# Nanobody design against a Vibrio harveyi group Hpt domain-containing protein

Target, the Hpt domain-containing protein: MDKSVFERSTGVAFGSDKGMFFRQLAIKSLQAFQDDARQNCFSNKVLAHRLKGIVSTCGADNAVNVCKKIELYDEIMNKHRTKVIFVRLAAQIICELKHNSEE

Starting nanobody, numbered sequentially along the chain: QVQLVESGGGLVQAGGSLRLSCAASRSDISLLFMGWYRQAPGKQRELVADITDGGETKYADSVKGRFTIARDNAKNTAYLQMNSLKPEDTAVYYCNALQFGGDFLTLWGQGTQVTVSS

Backbone model:
């Protein structure tokens, strides 16, 4: 995710006070999502839908596409492998939201 | 950078067959999904067929029984066998893949024209 995509999606500058607040809320949501994914209490479709909701609000189009594919396959895909994918994808977006190369 | 190299399109008469290929420029990466979307003039891009690295497949209802997707994971190459082609299959077909292992990246081919004449 680059900063210009974030700004177009959210309407706020990545490094602004409002942008930093939005980024912290998204990070908290992603961390809670990772906890849910690790617990094995949710279907692939539910997890994919939740993650898609979070990452679409910050304009992470590649992540949205991953979520759409997992929704398409639903329970056909192995749950252990899908859990790994969800946790890693969330971690990548958390890392991108924390990056401040131009501050 | 990984590129998707597409081949196999062209002009064919109704009832005919074509085989599309899509090869990633590197074989040392993991591609979780590979597949094709198509876009006819004035229409939205739609899923045609998709396959996971584990061999699970999905097809659009309009192509079920006529199209078959397969992949060779060692070569990071997917194949779409298109049989019993109809004029309504005429579109630009775009290879799509999702890179896994490192950053998640959605990859798109440049597209190949398939034209089915009546």
């Amino acid at each position: 995710m680059d900063k210009s995509v974030f700004e177009r999606s959210t309407g706020v500058a990545f490094g602004s006070d409002k942008g930093m607040f939005f980024r912290q809320l998204a990070i908290k949501s992603l961390q809670a999502f990772q906890d849910d994914a690790r617990q094995n209490c949710f279907s692939n479709k539910v997890l994919a839908h939740r993650l898609k909701g979070i990452v679409s609000t910050c304009g992470a189009d590649n992540a949205v596409n991953v979520c759409k594919k997992i929704e398409l396959y639903d329970e056909i895909m192995n749950k252990h492998r899908t859990k790994v994918i969800f946790v890693r994808l969330a971690a990548q977006i958390i890392c991108e939201l924390k990056h401040n190369s131009e501050e | 950078q990984v590129q998707l190299v597409e081949s196999g399109g062209g002009l064919v008469q109704a009832g005919g067959s074509l085989r599309l290929s899509c090869a990633a420029s590197r074989s040392d990466i993991s591609l979780l999904f590979m597949g094709w979307y198509r876009q006819a003039p004035g229409k939205q891009r739609e899923l045609v067929a998709d396959i996971t690295d584990g061999g699970e497949t999905k097809y659009a209802d309009s192509v079920k029984g006529r199209f078959t997707i397969a992949r060779d994971n060692a070569k990071n190459t997917a194949y779409l066998q298109m049989n019993s082609l109809k004029p309504e299959d005429t579109a630009v077909y775009y290879c799509n893949a999702l890179q896994f292992g490192g950053d998640f990246l959605t990859l798109w081919g440049q597209g190949t024209q398939v034209t089915v004449s009546s």

All structures and binding outcomes here are computed, and none is measured.

## The CDR2 and CDR3 loops

Swapping in G54→R and K58→I, both in CDR2, is predicted to give a stronger binder than the starting nanobody. I58 lies against target L72 and Y73 as the lysine did, and an uncharged side chain plausibly suits that greasy patch. G54 had no steady contact, whereas R54 rests against target R81 despite their like charges. Neither mutation can be credited alone, and the pair becomes the current lead.

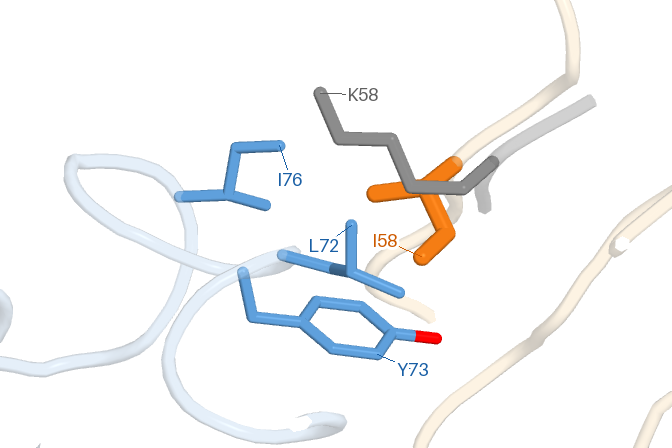
K58→I beside target L72, Y73 and I76, with the old side chain gray, the new one orange and target residues blue. In every panel, a dashed line is a polar contact in that particular model; some don't hold up in repeat predictions, and the text doesn't count them.

Following D53→N in CDR2 and F104→H in CDR3, predicted binding is far worse than the current lead's. No reliable pose emerges. D53 formed a salt bridge with target R81, and F104 covered target I85, R88, L89 and Q92. Losing either the charge or the hydrophobic ring could be responsible.

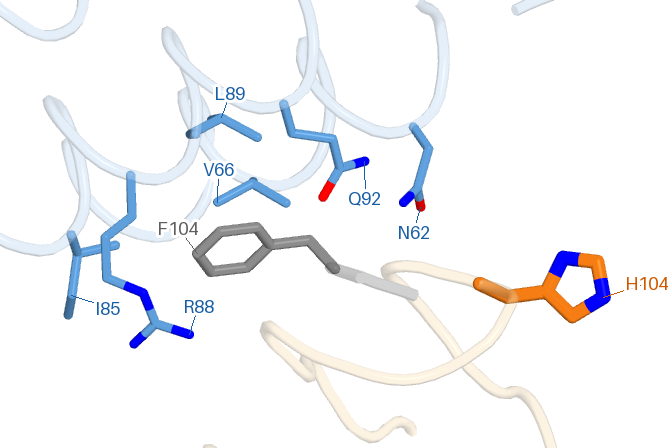
F104→H, overlaid on the earlier pose, with target N62, V66, I85, R88, L89 and Q92.

For F100→L, G102→N and T106→E, all in CDR3, the computed verdict is favorable. L100 gives up a backbone hydrogen bond to target R88, while N102 gains one to target Q92, which the glycine only grazed. Position 106 trades a hydrogen bond to target N62 for one to N65, and binder D103 picks up a backbone bond to N62. The gain may come from reseating the loop as a whole. All three mutations enter the current lead.

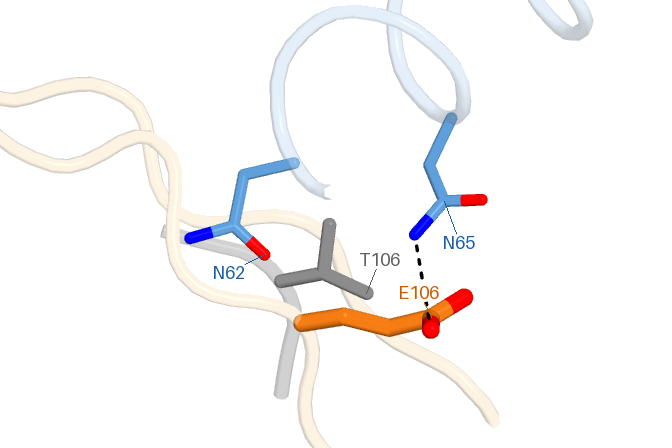
T106→E with target N62 and N65.

The E106→G variant, in CDR3, is expected to bind much less strongly than the current lead. Glycine loses the hydrogen bond to target N65 and only brushes N62. Across the interface, binder T52 and E56 also lose contacts, although F104 regains some. This suggests that a polar side chain at 106 helps hold the nanobody in place.

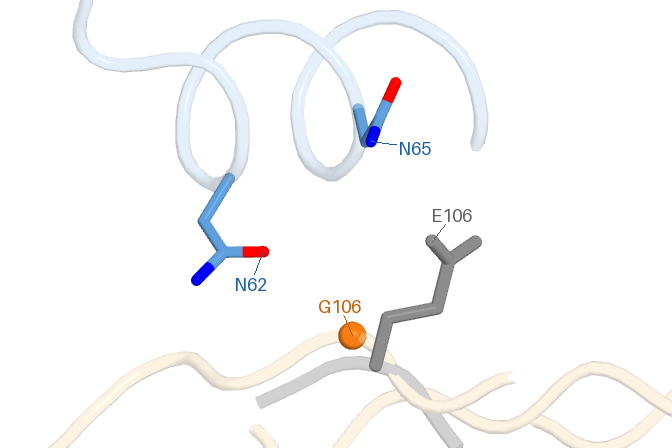
E106→G with target N62 and N65.

## CDR2 and target residues L72 to R81

The binder with R54→F and E56→S in CDR2 and G101→R in CDR3 underperforms the current lead in the prediction. F54 still meets target R81, now without charge repulsion. S56 stays against target Y73 and exchanges side-chain packing with I76 for a hydrogen bond to its backbone. R101 finds no steady partner, and binder N102 loses its bond to target Q92. The cost cannot be assigned to one mutation.

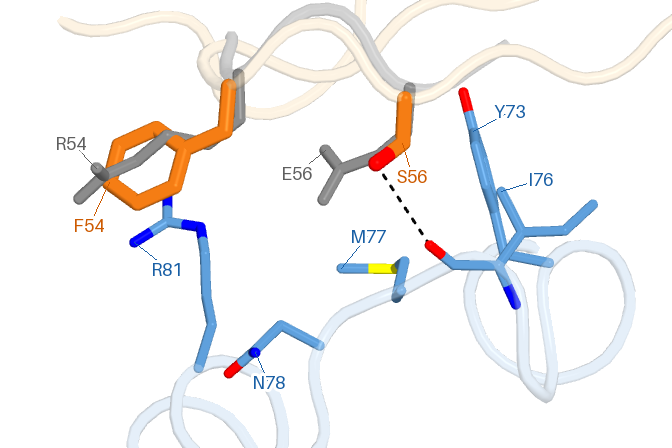
E56→S and R54→F with target Y73, I76, M77, N78 and R81.

Swapping in E56→W alone leaves a much weaker predicted binder. The glutamate lay against target Y73 and I76, while the tryptophan spreads over I76, M77 and N78 and forms a backbone bond to Y73. Its CDR2 neighbors lose out: T52 gives up its backbone bond to target Y73 and its contact with M77, and R54 leaves target R81. The large ring seems to crowd the loop.

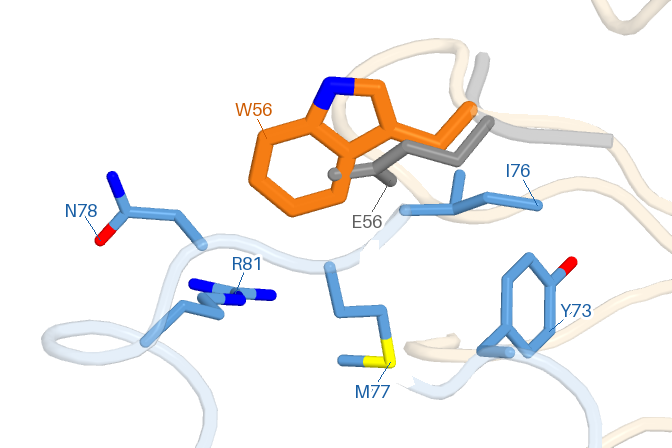
E56→W with target Y73, I76, M77, N78 and R81.

Following R54→Y and I58→R in CDR2 and N102→A in CDR3, modelled binding falls far below the current lead's. There is no trustworthy pose to inspect. Arginine puts a charge where I58 met target L72 and Y73, which may be costly. However, R54's contact with target R81 and N102's backbone bond to target Q92 are also at stake.

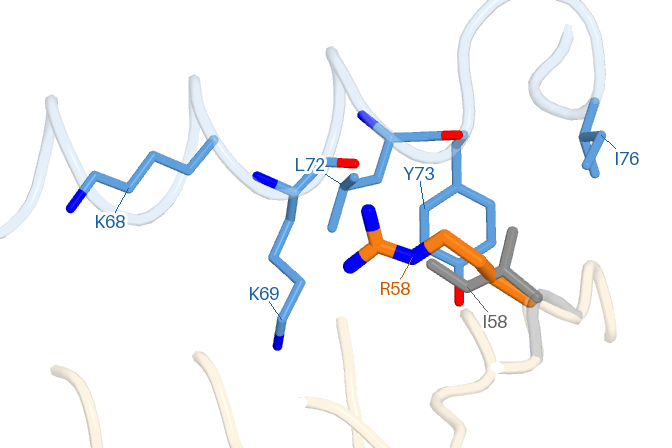
I58→R, overlaid on the earlier pose, with target K68, K69, L72, Y73 and I76.

## CDR1 and the neighboring loops

For F33→M in CDR1, the computed call is strongly unfavorable. F33 sits against target K69, I70, Y73 and M77, and with methionine the complex cannot be placed reliably. Both residues are hydrophobic, so the flat, rigid shape of the ring probably matters here.

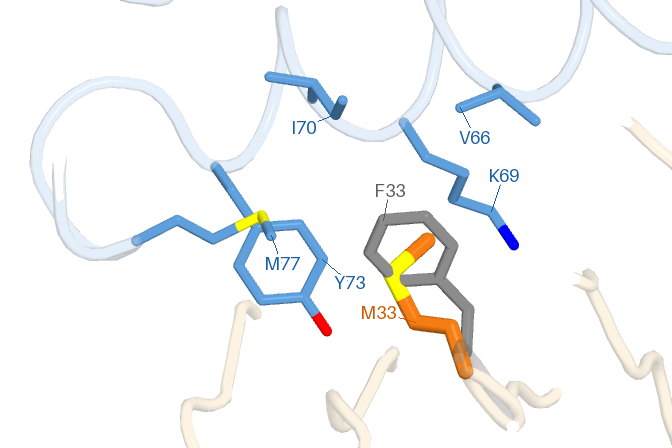
F33→M, overlaid on the earlier pose, with target V66, K69, I70, Y73 and M77.

The variant with T52→I in CDR2 and L98→T in CDR3 is predicted to bind less strongly than the current lead. I52 keeps the threonine's backbone bond and packing with target Y73 but loses M77. L98 reached target N65, V66 and K69, whereas the shorter T98 only skims V66. Thinner packing at either site could explain the decline.

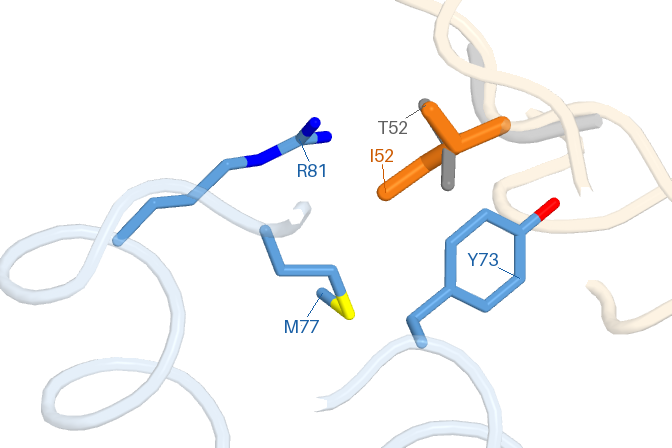
T52→I with target Y73, M77 and R81.

The binder with E56→G in CDR2 and D103→H in CDR3 falls far short of the current lead in predicted binding. Glycine leaves target Y73 and hardly reaches I76, and H103 lacks the aspartate's backbone bond to target N62. Binder D50 and I51 also lose their backbone bonds to target Y73. CDR2 appears to loosen, though either mutation may contribute.

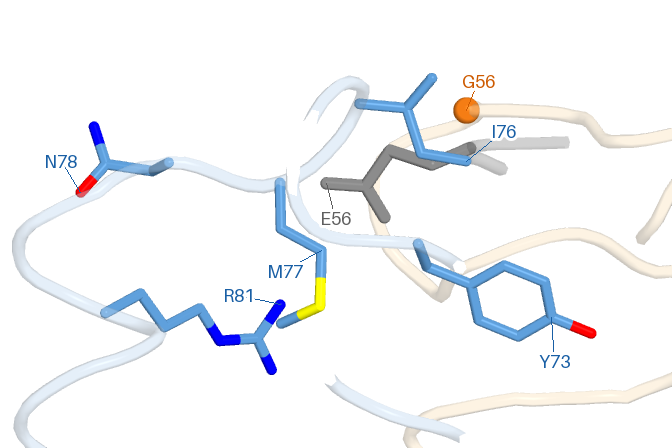
E56→G with target Y73, I76, M77, N78 and R81.

Swapping in L32→Q in CDR1 gives a weaker predicted binder. Leucine rests on target I85, while glutamine leaves it and merely grazes R81. A polar amide is probably a poor partner for that isoleucine, and a new salt bridge from binder E56 to target R81 does not rescue the design.

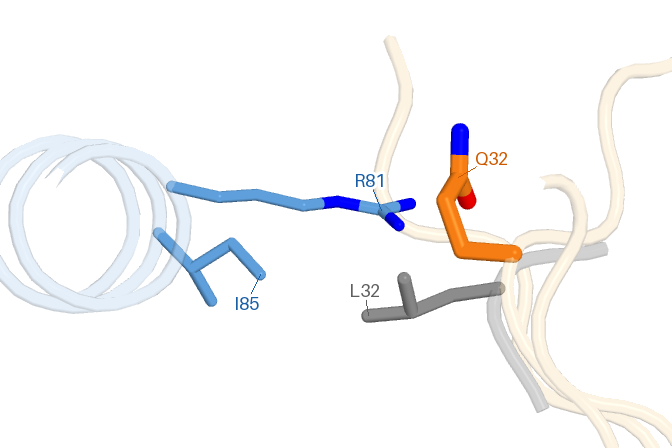
L32→Q with target R81 and I85.

## CDR3 and the target's R81 to L89 stretch

Following L105→P in CDR3, the target is predicted to be bound better than by the current lead. Leucine and proline both make only glancing contact with target N62, so direct contacts do not explain the gain. Proline restricts the backbone and may favor a useful loop shape. Binder L100 now reaches target L89, and E56 adds contact with target M77 and a hydrogen bond to the N78 backbone. Binder N102 and D103 lose their backbone bonds to the target. P105 joins the current lead.

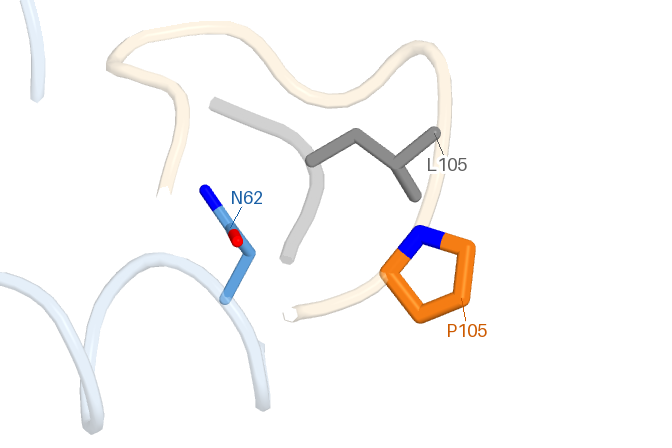
L105→P with target N62.

For L32→T in CDR1, R54→S in CDR2 and L98→E in CDR3, the computed effect is strongly unfavorable. The nanobody adopts a different pose. T32 leaves target I85, and S54 hydrogen-bonds to target R88 instead of resting on R81. Where L98 met target N65 and V66, E98 forms salt bridges with K69 and R81 and a hydrogen bond to Y73. These attractive pairings apparently do not make up for the lost arrangement.

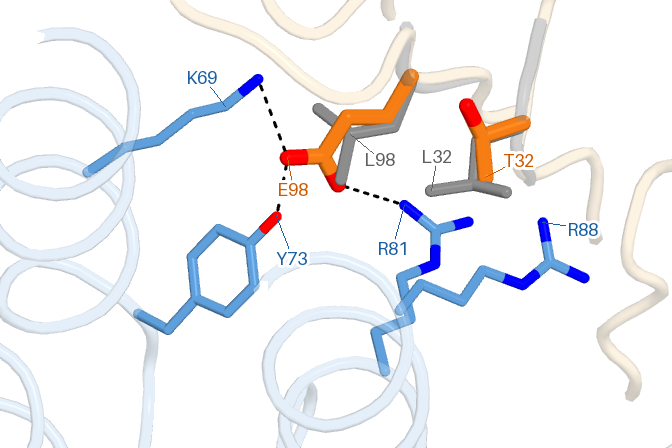
L98→E and L32→T, with the old binder overlaid on the new pose, beside target K69, Y73, R81 and R88.

The R54→D variant, in CDR2, is expected to bind much less strongly than the current lead. Aspartate might seem the natural partner for target R81, which R54 lies against. Instead the pose changes and D54 forms a salt bridge with target R88. With this mutation isolated, relieving the like-charge pairing evidently does not guarantee a better fit.

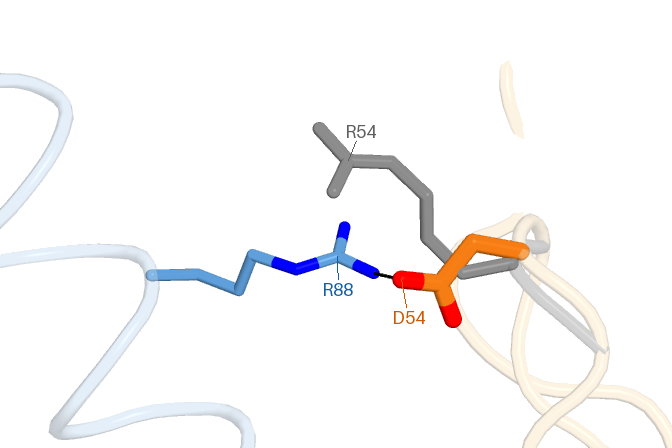
R54→D, with the old binder overlaid on the new pose, beside target R88.

## Around target K69 and Y73

The binder with F33→Y in CDR1 and F104→I in CDR3 ranks far below the current lead in predicted binding. It yields no dependable pose. F33 lies against target K69, Y73 and M77, where an added hydroxyl may not fit. F104 by now scarcely meets the target, only brushing N62, but it could still shape CDR3, so the cause remains open.

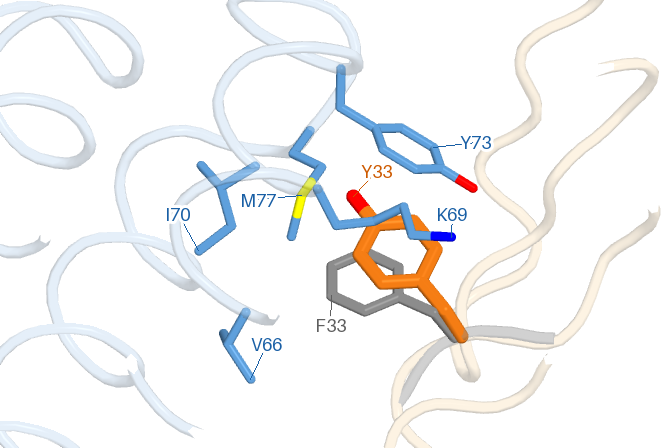
F33→Y, overlaid on the earlier pose, with target V66, K69, I70, Y73 and M77.

Swapping in D50→W and R54→T in CDR2 and N102→Y in CDR3 produces a far weaker predicted binder. The model cannot settle on a pose. D50 makes a salt bridge with target K69 and hydrogen bonds with Y73, and a bulky, uncharged tryptophan is a likely source of trouble. The design also replaces R54, which meets target R81, and N102, which now hydrogen-bonds to target E96.

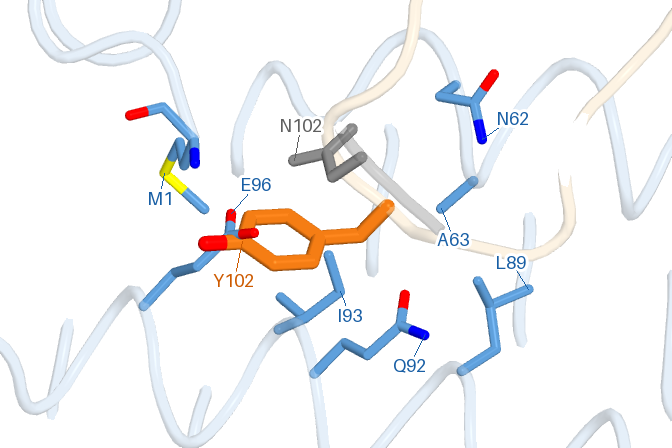
N102→Y, overlaid on the earlier pose, with target M1, N62, A63, L89, Q92, I93 and E96.

Following T52→S and I58→K, both in CDR2, predicted binding is far worse than the current lead's. Serine keeps its hold on target Y73 but loses M77. Lysine still meets target L72 and Y73 but loses I76, which the isoleucine now reaches. Binder L32 also leaves target I85. Reduced hydrophobic contact is a plausible cause, though the two mutations are not separated.

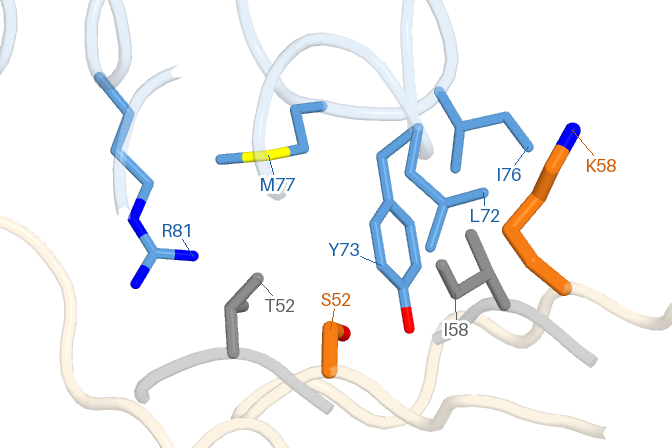
I58→K and T52→S with target L72, Y73, I76, M77 and R81.

## The interface as a whole

The best design carries G54→R, K58→I, F100→L, G102→N, L105→P and T106→E. Its predicted binding is far better than the starting nanobody's, and its interface is modelled with confidence.

Final nanobody: QVQLVESGGGLVQAGGSLRLSCAASRSDISLLFMGWYRQAPGKQRELVADITDRGETIYADSVKGRFTIARDNAKNTAYLQMNSLKPEDTAVYYCNALQLGNDFPELWGQGTQVTVSS

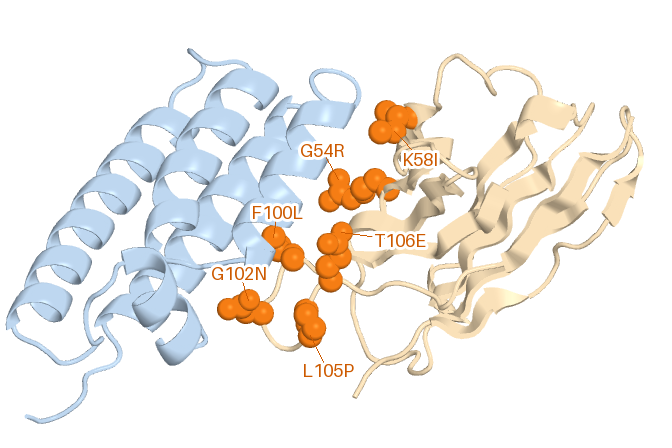
The final complex, with the target pale blue, the binder pale orange and side chains that differ from the start as orange spheres.

The predictions favor an interface centered on target K69 and Y73. Binder F33 supplies a plain aromatic ring, D50 supplies a negative charge, and Y37 and N96, both untested, hydrogen-bond to the lysine. In CDR2, they favor T52 against target Y73 and M77, a mid-length polar glutamate at 56, and hydrophobic I58 over target L72 and I76. Target R81 is met by binder D53, E56 and, despite its charge, R54.

Farther out, the modelled binder uses leucines at 32, 98 and 100 against target I85, V66 and L89, respectively. Polar N102 and E106 bond to target E96 and N65, and proline at 105 may steady the loop.

Single mutations give the clearest guidance on what to avoid: glutamine at 32, methionine at 33, aspartate at 54, tryptophan at 56 and glycine at 106. Evidence for the other preferences comes from combined mutations and is less certain. Overall, the predictions favor preserving this pose and its packing over adding bulk or salt bridges that disturb it.